# Nanobody substitutions at a helical surface of VapC32

The site on ribonuclease VapC32 from Mycobacterium tuberculosis posed a problem of mixed chemistry. Its helices displayed leucines and valines beside aspartates, so a binder had to cover nonpolar surface while leaving the neighbouring carboxylates either in water or supplied with polar partners. None of these binders was made or assayed, and all structures and binding effects are predictions.

Target sequence: MILVDTSVWIEHLRAADARLVELLGDDEAGCHPLVIEELALGSIKQRDVVLDLLANLYQFPVVTHDEVLRLVGRRRLWGRGLGAVDANLLGSVALVGGARLWTRDKRLKAACAESGVALAEEVS

Starting nanobody: QLQLVESGGGLVQAGGSMRLSCAASGTSFAIARGWHRQAPGKQRELVAKISTSSTYYDDSVKGRFTISRDNTKNTVYLQMNSLKVEDTAVYYCAAITLANPQKTYWGQGTQVTVSS

Predicted starting complex, target first:
Amino acid sequence: MILVDTSVWIEHLRAADARLVELLGDDEAGCHPLVIEELALGSIKQRDVVLDLLANLYQFPVVTHDEVLRLVGRRRLWGRGLGAVDANLLGSVALVGGARLWTRDKRLKAACAESGVALAEEVS
Amino acid sequence: QLQLVESGGGLVQAGGSMRLSCAASGTSFAIARGWHRQAPGKQRELVAKISTSSTYYDDSVKGRFTISRDNTKNTVYLQMNSLKVEDTAVYYCAAITLANPQKTYWGQGTQVTVSS
């Protein structure tokens, strides 16, 4: 199961991403409630339909406030330009066995490598 | 490839009822489905649509038509009650997917004829 972050969804909604199409076809693309919240703040075509389809994907668990703070301290995630959603996604992927994170954000990628969170293969 | 097959159309008297079905096959994607209709000489118009959390109805059918789904059969239904002659049209199932959110997929259509 691959957690697909906001940056990947945004690009896919503009122009279909062949890798994401493959993951959707294999039922390996997952979503996150906080990613849906970030997308909902954007300008997307067929907004209500798209948001509802995203909610029908596998949903990664949301990490609690206290667990996020413990993760940030333990993994030294502070001071790197990560957002609150990024930190939650890191914790969420770690809770699901065999899961990987797909992101275009270099800072989040670096945090994943240092935290032992697996990254999905990138499209070059 | 996503395939949509409509069924359940035919001839019905005004004031009668009819249920249309739209079966989807050839995809494991989550899809949003709706019903459109096209009367002779008219443009195709949205009648109803259903998503995971919400439904929409055109004002001309609100209170008379109900859209629903059965996820175990991957099928969407349109229950049409209190039918009027003006409801006579070819009814089309439509779908939108996350895999290609810019494209609408269409079924072949099923004829609904309401006689006075």
């Amino acid at each position: 199961m691959i957690l697909v972050d906001t940056s990947v969804w945004i690009e896919h909604l503009r122009a279909a991403d062949a890798r994401l199409v493959e993951l959707l076809g294999d039922d390996e693309a997952g979503c996150h409630p906080l990613v849906i919240e970030e997308l909902a703040l954007g300008s997307i075509k067929q907004r209500d339909v798209v948001l509802d389809l995203l909610a029908n994907l596998y949903q990664f668990p949301v990490v609690t406030h206290d667990e996020v703070l413990r993760l940030v301290g333990r993994r030294r995630l502070w001071g790197r330009g990560l957002g609150a959603v990024d930190a939650n996604l890191l914790g969420s992927v770690a809770l699901v066995g065999g899961a990987r994170l797909w992101t275009r954000d270099k800072r989040l990628k670096a945090a994943c490598a240092e935290s032992g969170v697996a990254l999905a293969e990138e499209v070059s | 490839q996503l395939q949509l097959v409509e069924s359940g159309g035919g001839l019905v008297q005004a004031g009668g009822s009819m249920r249309l079905s739209c079966a989807a096959s050839g995809t494991s994607f989550a899809i949003a489905r709706g019903w459109h209709r096209q009367a002779p000489g008219k443009q195709r118009e949205l009648v109803a649509k259903i998503s995971t959390s919400s439904t929409y109805y055109d004002d001309s059918v609100k209170g008379r038509f109900t859209i629903s789904r059965d996820n175990t059969k991957n099928t969407v239904y349109l229950q049409m009650n209190s039918l009027k002659v003006e409801d006579t049209a070819v009814y089309y199932c439509a779908a939108i997917t996350l895999a290609n959110p810019q494209k609408t997929y269409w079924g072949q259509g099923t004829q609904v004829t309401v006689s006075s």

Residues are numbered sequentially along each chain, without an antibody numbering scheme. In the starting model, the binder's CDR1 lay against target L24 and G25, and CDR2 hydrogen-bonded to target D52. CDR3 set L98 among the target leucines L53, L54 and L57.

## P101V

The first candidate put valine in place of CDR3 residue P101, which rested on target L13. The modelled interaction got stronger, and this became the running best.

V101 stayed on L13, reached target V50 and made a backbone hydrogen bond to target Q46. Binder R33 also bonded to Q46, while binder S51 and S53 engaged target D48. Removing the proline ring frees a backbone NH and loosens the loop, which probably allowed a closer fit.

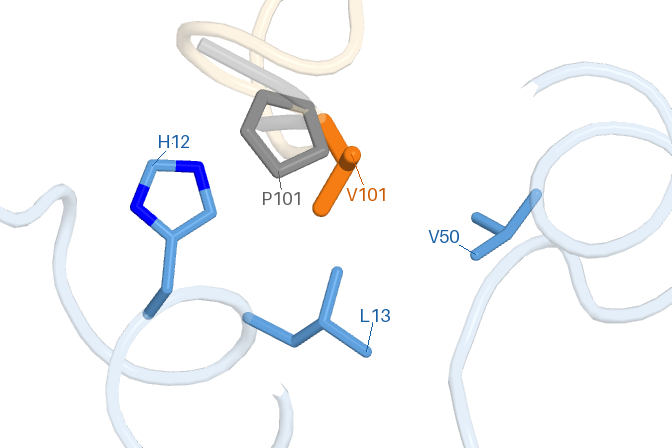
P101V is shown with the old side chain in gray, the new one in orange, and target H12, L13 and V50 in blue. Dashes in these pictures mark polar contacts in a single prediction; some don't hold up in repeat predictions, and the text doesn't count them.

## T52A

In CDR2, binder T52 hydrogen-bonded to target D52 through both backbone and side chain. With alanine there, the candidate was inferior to the running best by the score.

Only the backbone bond survived, and binder R33 lost its bond to target Q46. In this setting, the threonine hydroxyl seems to have been a useful partner for the carboxylate.

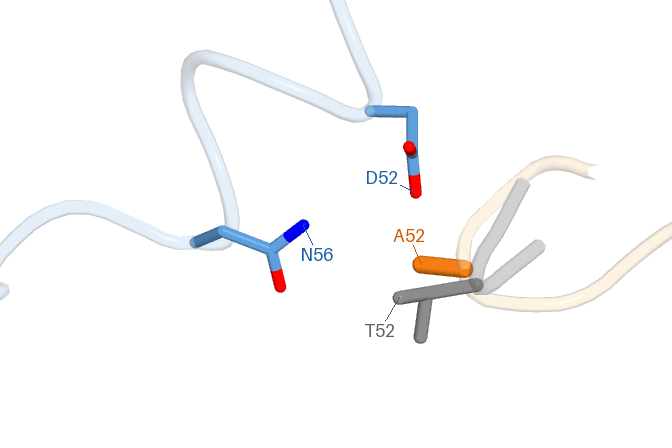
T52A is shown near target D52 and N56, with the old binder laid onto the new pose.

## F29K/S54D/L98P

Before these substitutions, binder F29 lay on target L24 and G25, and binder S54 bonded to target D48. Binder L98 contacted target W9, L24, L53, L54 and L57, with a backbone bond to H12. The modelled interaction was essentially unchanged, and the running best was retained.

K29 formed a salt bridge with target D27 and touched L57, whereas D54 sat near the like charge of target D48. P98 kept the H12 bond and the contacts with L24 and L53. Gains and losses may have cancelled, though none was isolated.

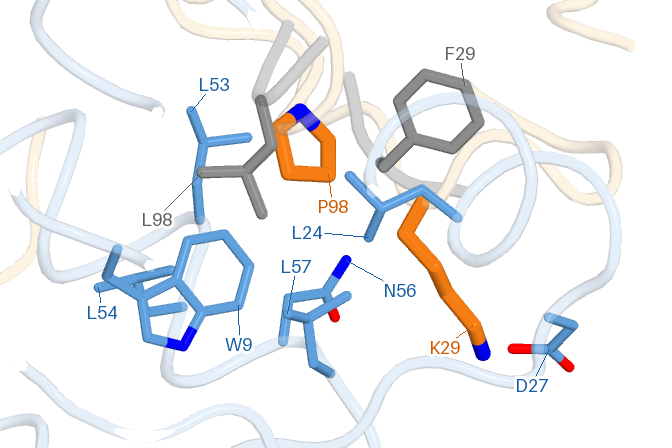
L98P and F29K are shown with target W9, L24, D27, L53, L54, N56 and L57.

## S28Y

Tyrosine replaced CDR1 residue S28, a hydrogen-bond partner of target D27. The modelled interaction got weaker.

Y28 found no stable contact, and binder S53 lost its bond to target D48. The large ring apparently offered nothing to offset the lost polar contacts.

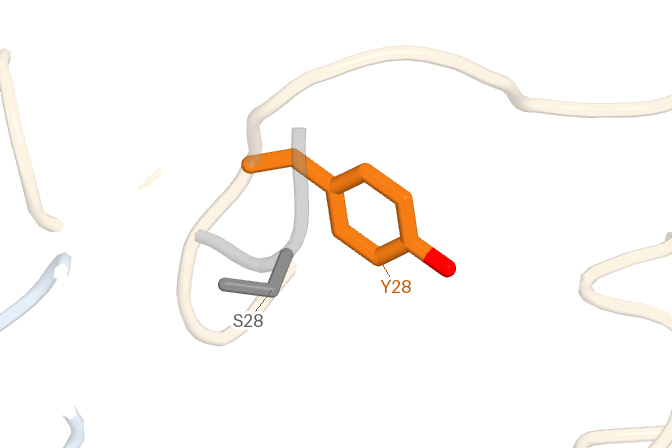
S28Y is shown with the old binder laid onto the new pose and no target residue close enough to draw.

## T97E

Binder T97, in CDR3, only grazed target L53. Substituting glutamate gave a candidate that was inferior by the score.

E97 was just as marginal a contact, while CDR1 lost its bond to target D27 and its packing on G25. A charge beside a leucine may have been unfavorable, but the local contacts did not explain the result.

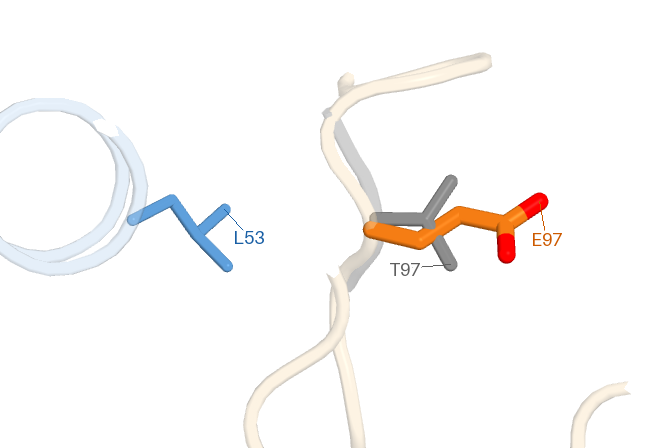
T97E is shown beside target L53.

## T52I

This candidate exchanged binder T52, with its backbone and hydroxyl bonds to target D52, for isoleucine. A weaker modelled interaction resulted.

I52 kept the backbone bond and lay against the aspartate, while CDR3 lost contacts with target L53 and V50. Isoleucine branches as threonine does, so shape alone probably could not make up for the hydroxyl.

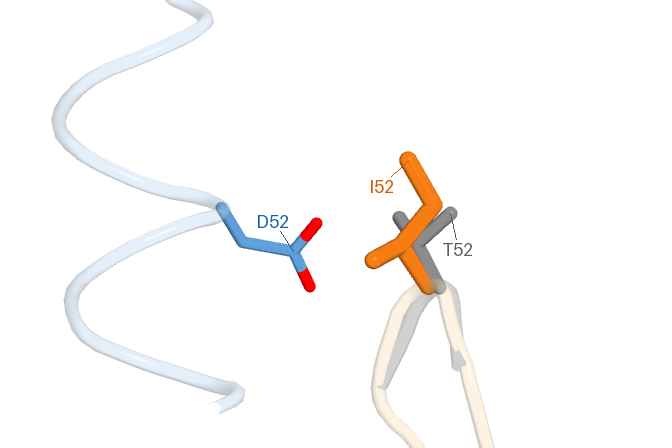
T52I is shown beside target D52.

## R33E/S54I/L98N

Binder R33 had bonded to target Q46 and rested on V49, and binder S54 had bonded to target D48. Binder L98 had occupied the target's leucine patch. The triple substitution was far inferior by the score.

The pose shifted. E33 had no lasting contact, I54 lay on target D48 and D52, and N98 kept only target L24, losing the H12 backbone bond. A polar amide in the leucine patch was a plausible major cost, but its effect could not be separated from the others.

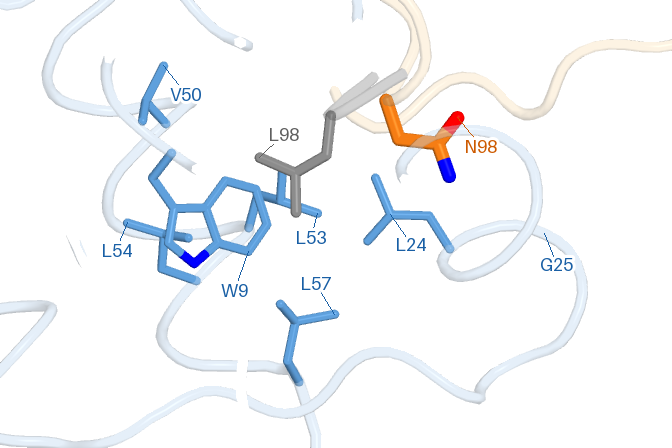
L98N is shown with target W9, L24, G25, V50, L53, L54 and L57.

## F29Y/T52I/I96L

Each binder loop changed here: F29 had covered target L24 and G25, T52 had bonded to target D52, and I96 had touched target V49 and L53. The modelled interaction weakened.

In a shifted pose, Y29 reproduced the phenylalanine's contacts, I52 lay on target D52 and N56, and L96 moved to target Q46. T52I had already been unfavorable alone, and withdrawing position 96 from nonpolar surface may have added to the cost.

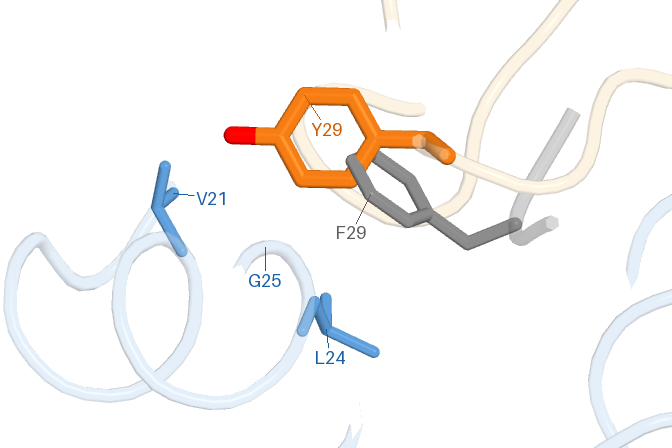
F29Y is shown with target V21, L24 and G25.

## T52A/Q102N

Alanine again replaced binder T52, the partner of target D52. Asparagine replaced binder Q102, which bonded to the backbone of target L13 and R14. By the score, the pair was inferior.

N102 preserved those bonds, while A52 kept only its backbone bond. Binder S51 and S53 picked up bonds to D52, but the outcome resembled that of T52A alone, suggesting that the shorter amide provided no rescue.

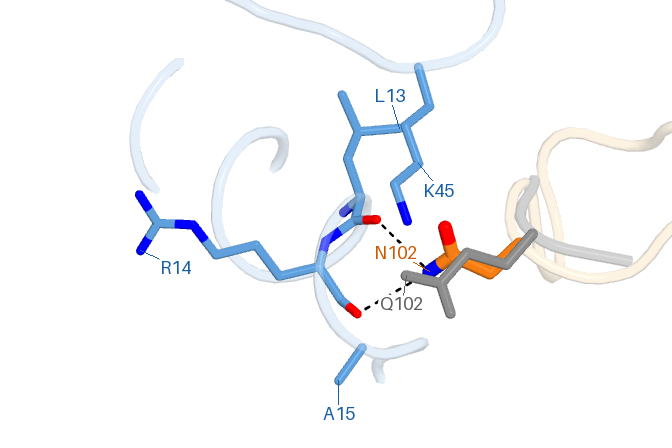
Q102N is shown with target L13, R14, A15 and K45.

## T52K

Lysine took the place of binder T52, which was hydrogen-bonded to target D52. The modelled interaction became weaker.

No salt bridge formed. The pose moved, and K52 lay against target N56, having lost even the backbone bond to D52. Lysine was probably too long to place its charge on a carboxylate so near the loop.

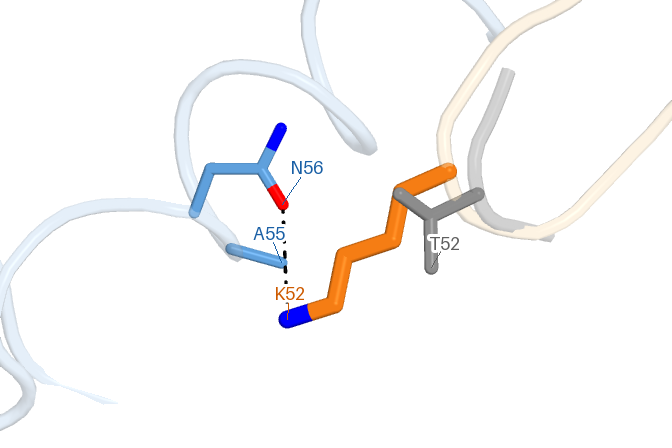
T52K is shown near target A55 and N56, with the old binder laid onto the new pose.

## S53R/S54P

Binder S53 and S54 both hydrogen-bonded to target D48. Replacing them with arginine and proline produced an inferior candidate by the score.

R53 made a salt bridge with target D52, but P54 made no steady contact and the binder shifted. The new charge pair apparently did not repay the lost D48 bonds, and proline may also have constrained the loop.

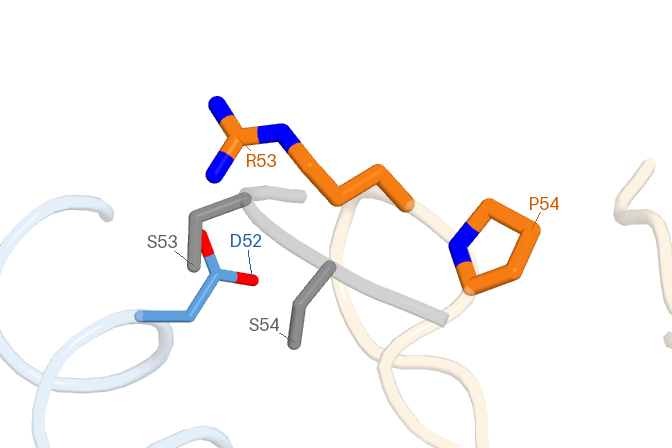
S53R and S54P are shown near target D52, with the old binder laid onto the new pose.

## R33M/T52A/S54L

This candidate replaced polar side chains on the binder: R33 had contacted target Q46 and V49, T52 had bonded to target D52, and S54 to target D48. The modelled interaction strengthened, and all three substitutions entered the running best.

M33 had no persistent contact. A52 kept its backbone bond and touched target N56, and binder L54 lay across target D48 and D52. Binder K49 gained a salt bridge with D48.

Since T52A was unfavorable alone, its effect probably depended on a rearranged CDR2 contact, and no single substitution could be credited. Similar packing at position 54 and the same salt bridge had appeared with R33E/S54I/L98N, so those features did not guarantee a gain.

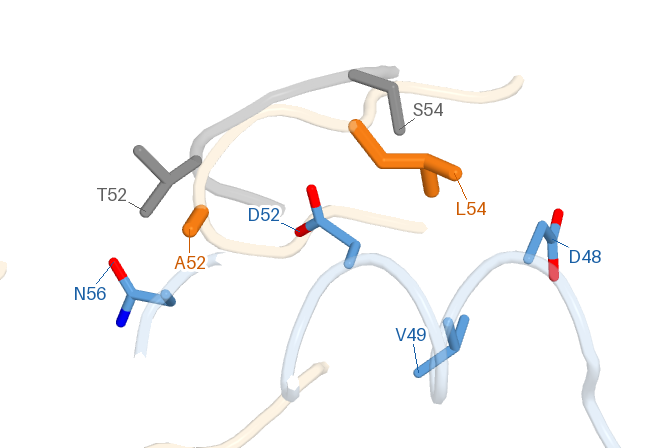
T52A and S54L are shown with target D48, V49, D52 and N56, with the old binder laid onto the new pose.

## F29W

Binder F29, now resting on target V21, L24 and G25, was enlarged to tryptophan. The candidate was inferior to the new running best by the score.

W29 touched the same residues, while binder I96 came away from target V49. The larger ring reached no new partner and may have disturbed the seating of CDR3.

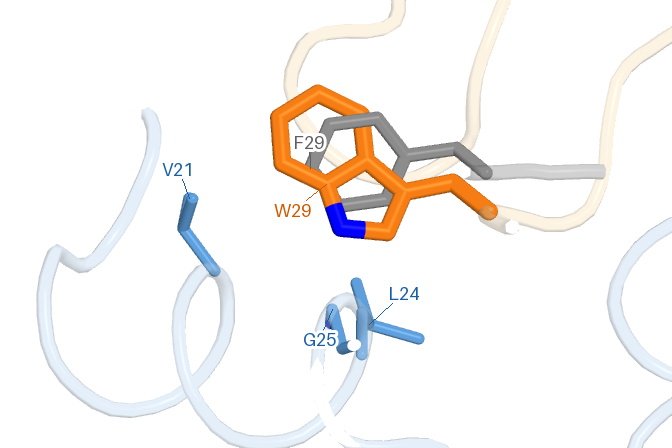
F29W is shown with target V21, L24 and G25.

## K49T/S53N

Binder K49 had paired with target D48 and lain along V49, while binder S53 had bonded to target D52 through backbone and side chain. With threonine and asparagine in their places, the modelled interaction got weaker.

N53 maintained the serine's bonds, but T49 had no stable contact. Loss of the lysine's charge and reach was the likelier cause.

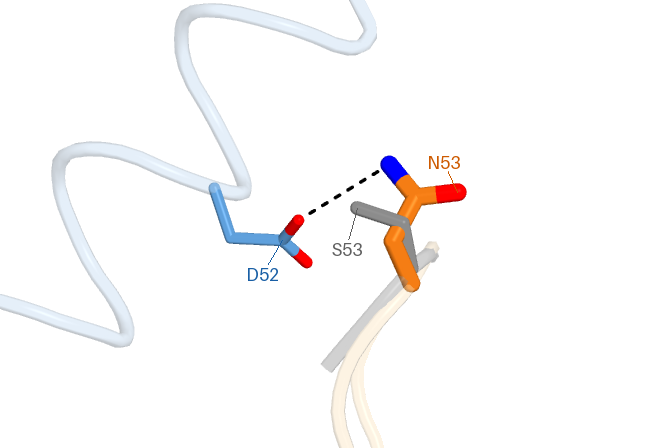
S53N is shown beside target D52.

## Q102N

Binder Q102, bonded at this stage to the backbone of target L13, was shortened to asparagine on its own. The score was about level, and the running best kept glutamine.

N102 bonded to the backbone of target L13 and R14. Either amide length seemed able to serve this stretch of main chain.

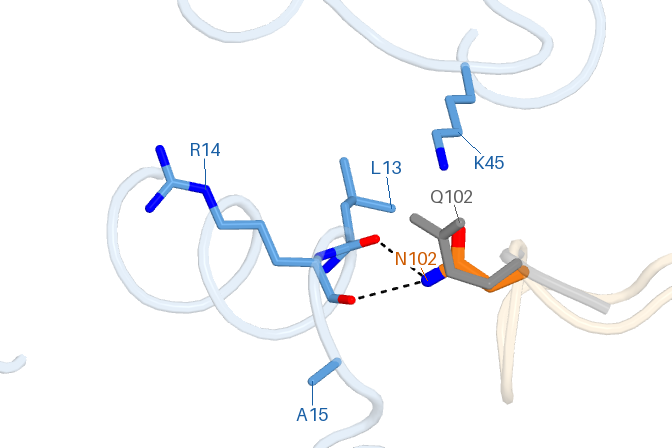
Q102N is shown near target L13, R14, A15 and K45.

## S28A/A32Q

In CDR1, S28 only brushed target G25, whereas A32 sat against target V49 and L53. Changing them to alanine and glutamine made the modelled interaction much weaker.

A28 remained peripheral. Q32 touched V49 but not L53, and binder K49 lost both its salt bridge and its packing. The likeliest reading was that glutamine crowded a close approach to the helix, although it was not tried alone.

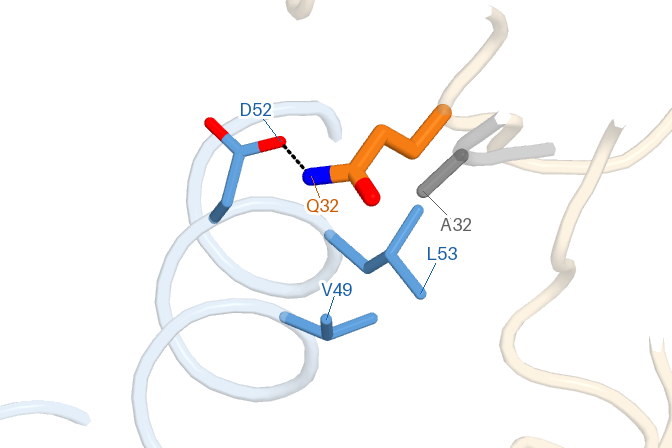
A32Q is shown with target V49, D52 and L53.

## L54N/A99E

Binder L54 had covered target D48 and D52, and binder A99 had touched target V21. The candidate with asparagine and glutamate at these positions was far inferior by the score.

N54 traded the packing for a hydrogen bond to D52. E99 lay against target V21 and L24 without a charge partner, and binder I96 lost target V49. Both the reduced packing and the cost of stripping water from a carboxylate may have contributed.

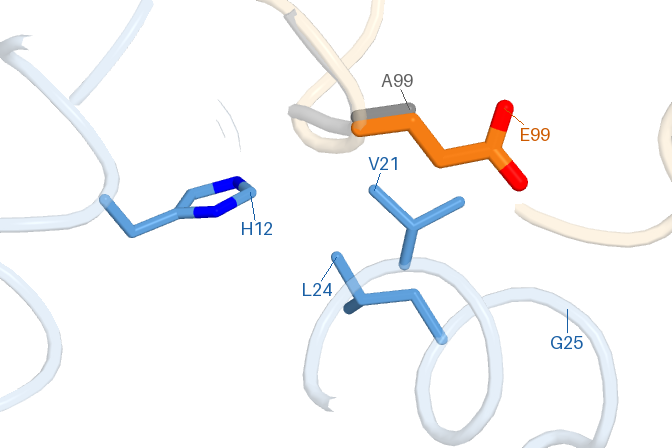
A99E is shown with target H12, V21, L24 and G25.

## S28I/A32G

Isoleucine replaced binder S28, which skimmed target G25, and glycine replaced binder A32, which rested on target V49 and L53. This candidate was superior by the score and became the running best.

I28 had no steady contact, and G32 only grazed V49 and L53. Binder L54, however, gained a backbone bond to target D52. Removing a methyl group may have let CDR2 settle against the helix, but the contacts explained the gain only partly and neither substitution was isolated.

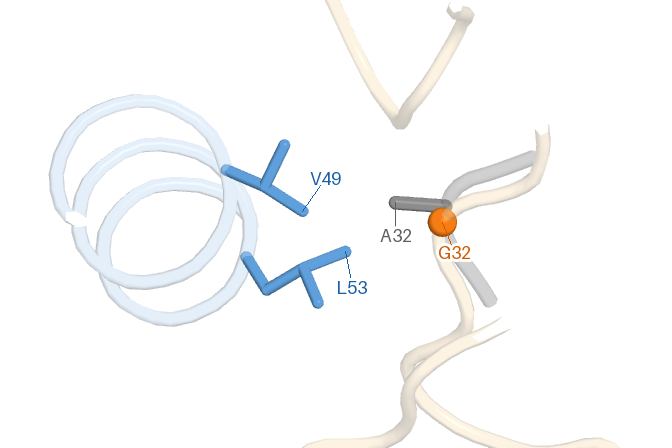
A32G is shown with target V49 and L53.

## S28I/A32G/R33M/T52A/S54L/P101V

The best design overall combined P101V, R33M/T52A/S54L and S28I/A32G. It was far superior to the starting nanobody by the score, and its interface was predicted with confidence.

Final sequence: QLQLVESGGGLVQAGGSMRLSCAASGTIFAIGMGWHRQAPGKQRELVAKISASLTYYDDSVKGRFTISRDNTKNTVYLQMNSLKVEDTAVYYCAAITLANVQKTYWGQGTQVTVSS

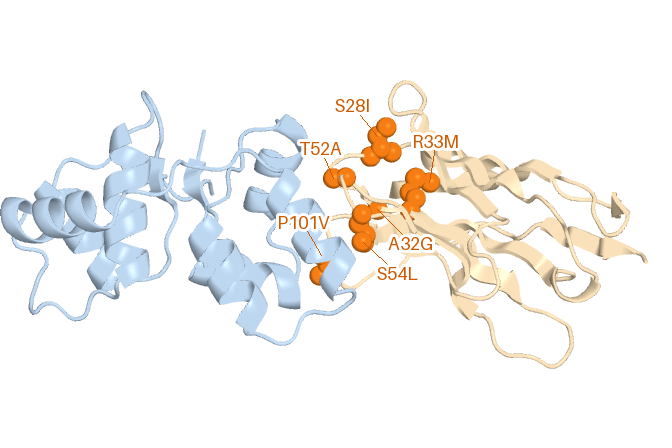
The whole final complex is shown with the target in pale blue, the binder in pale orange, and side chains that differ from the start as orange spheres.

## What the target wants from a binder

The predictions favored nonpolar side chains over the target's leucines and valines. Binder L98 covered target L24, L53, L54 and L57 and bonded to H12 through its backbone. Around it, binder I96 met target V49, A99 met target V21, V101 met target L13 and V50, and F29 met target L24 and G25. An amide at binder position 102 suited the backbone of target L13.

At the acidic helix, the favored arrangement paired binder K49 with target D48, while binder S51, S53 and the CDR2 backbone hydrogen-bonded to target D52. Binder L54 lay across both aspartates, and position 32 stayed small. Alanine at binder position 52 was favored only together with R33M and S54L, so those substitutions are best kept as a set.

The predictions argued against tyrosine at binder position 28, tryptophan at 29, isoleucine or lysine at 52, and glutamate at 97. The largest predicted losses came from candidates that put polar or charged groups against nonpolar target surface through A32Q, L98N or A99E, although each came with other substitutions.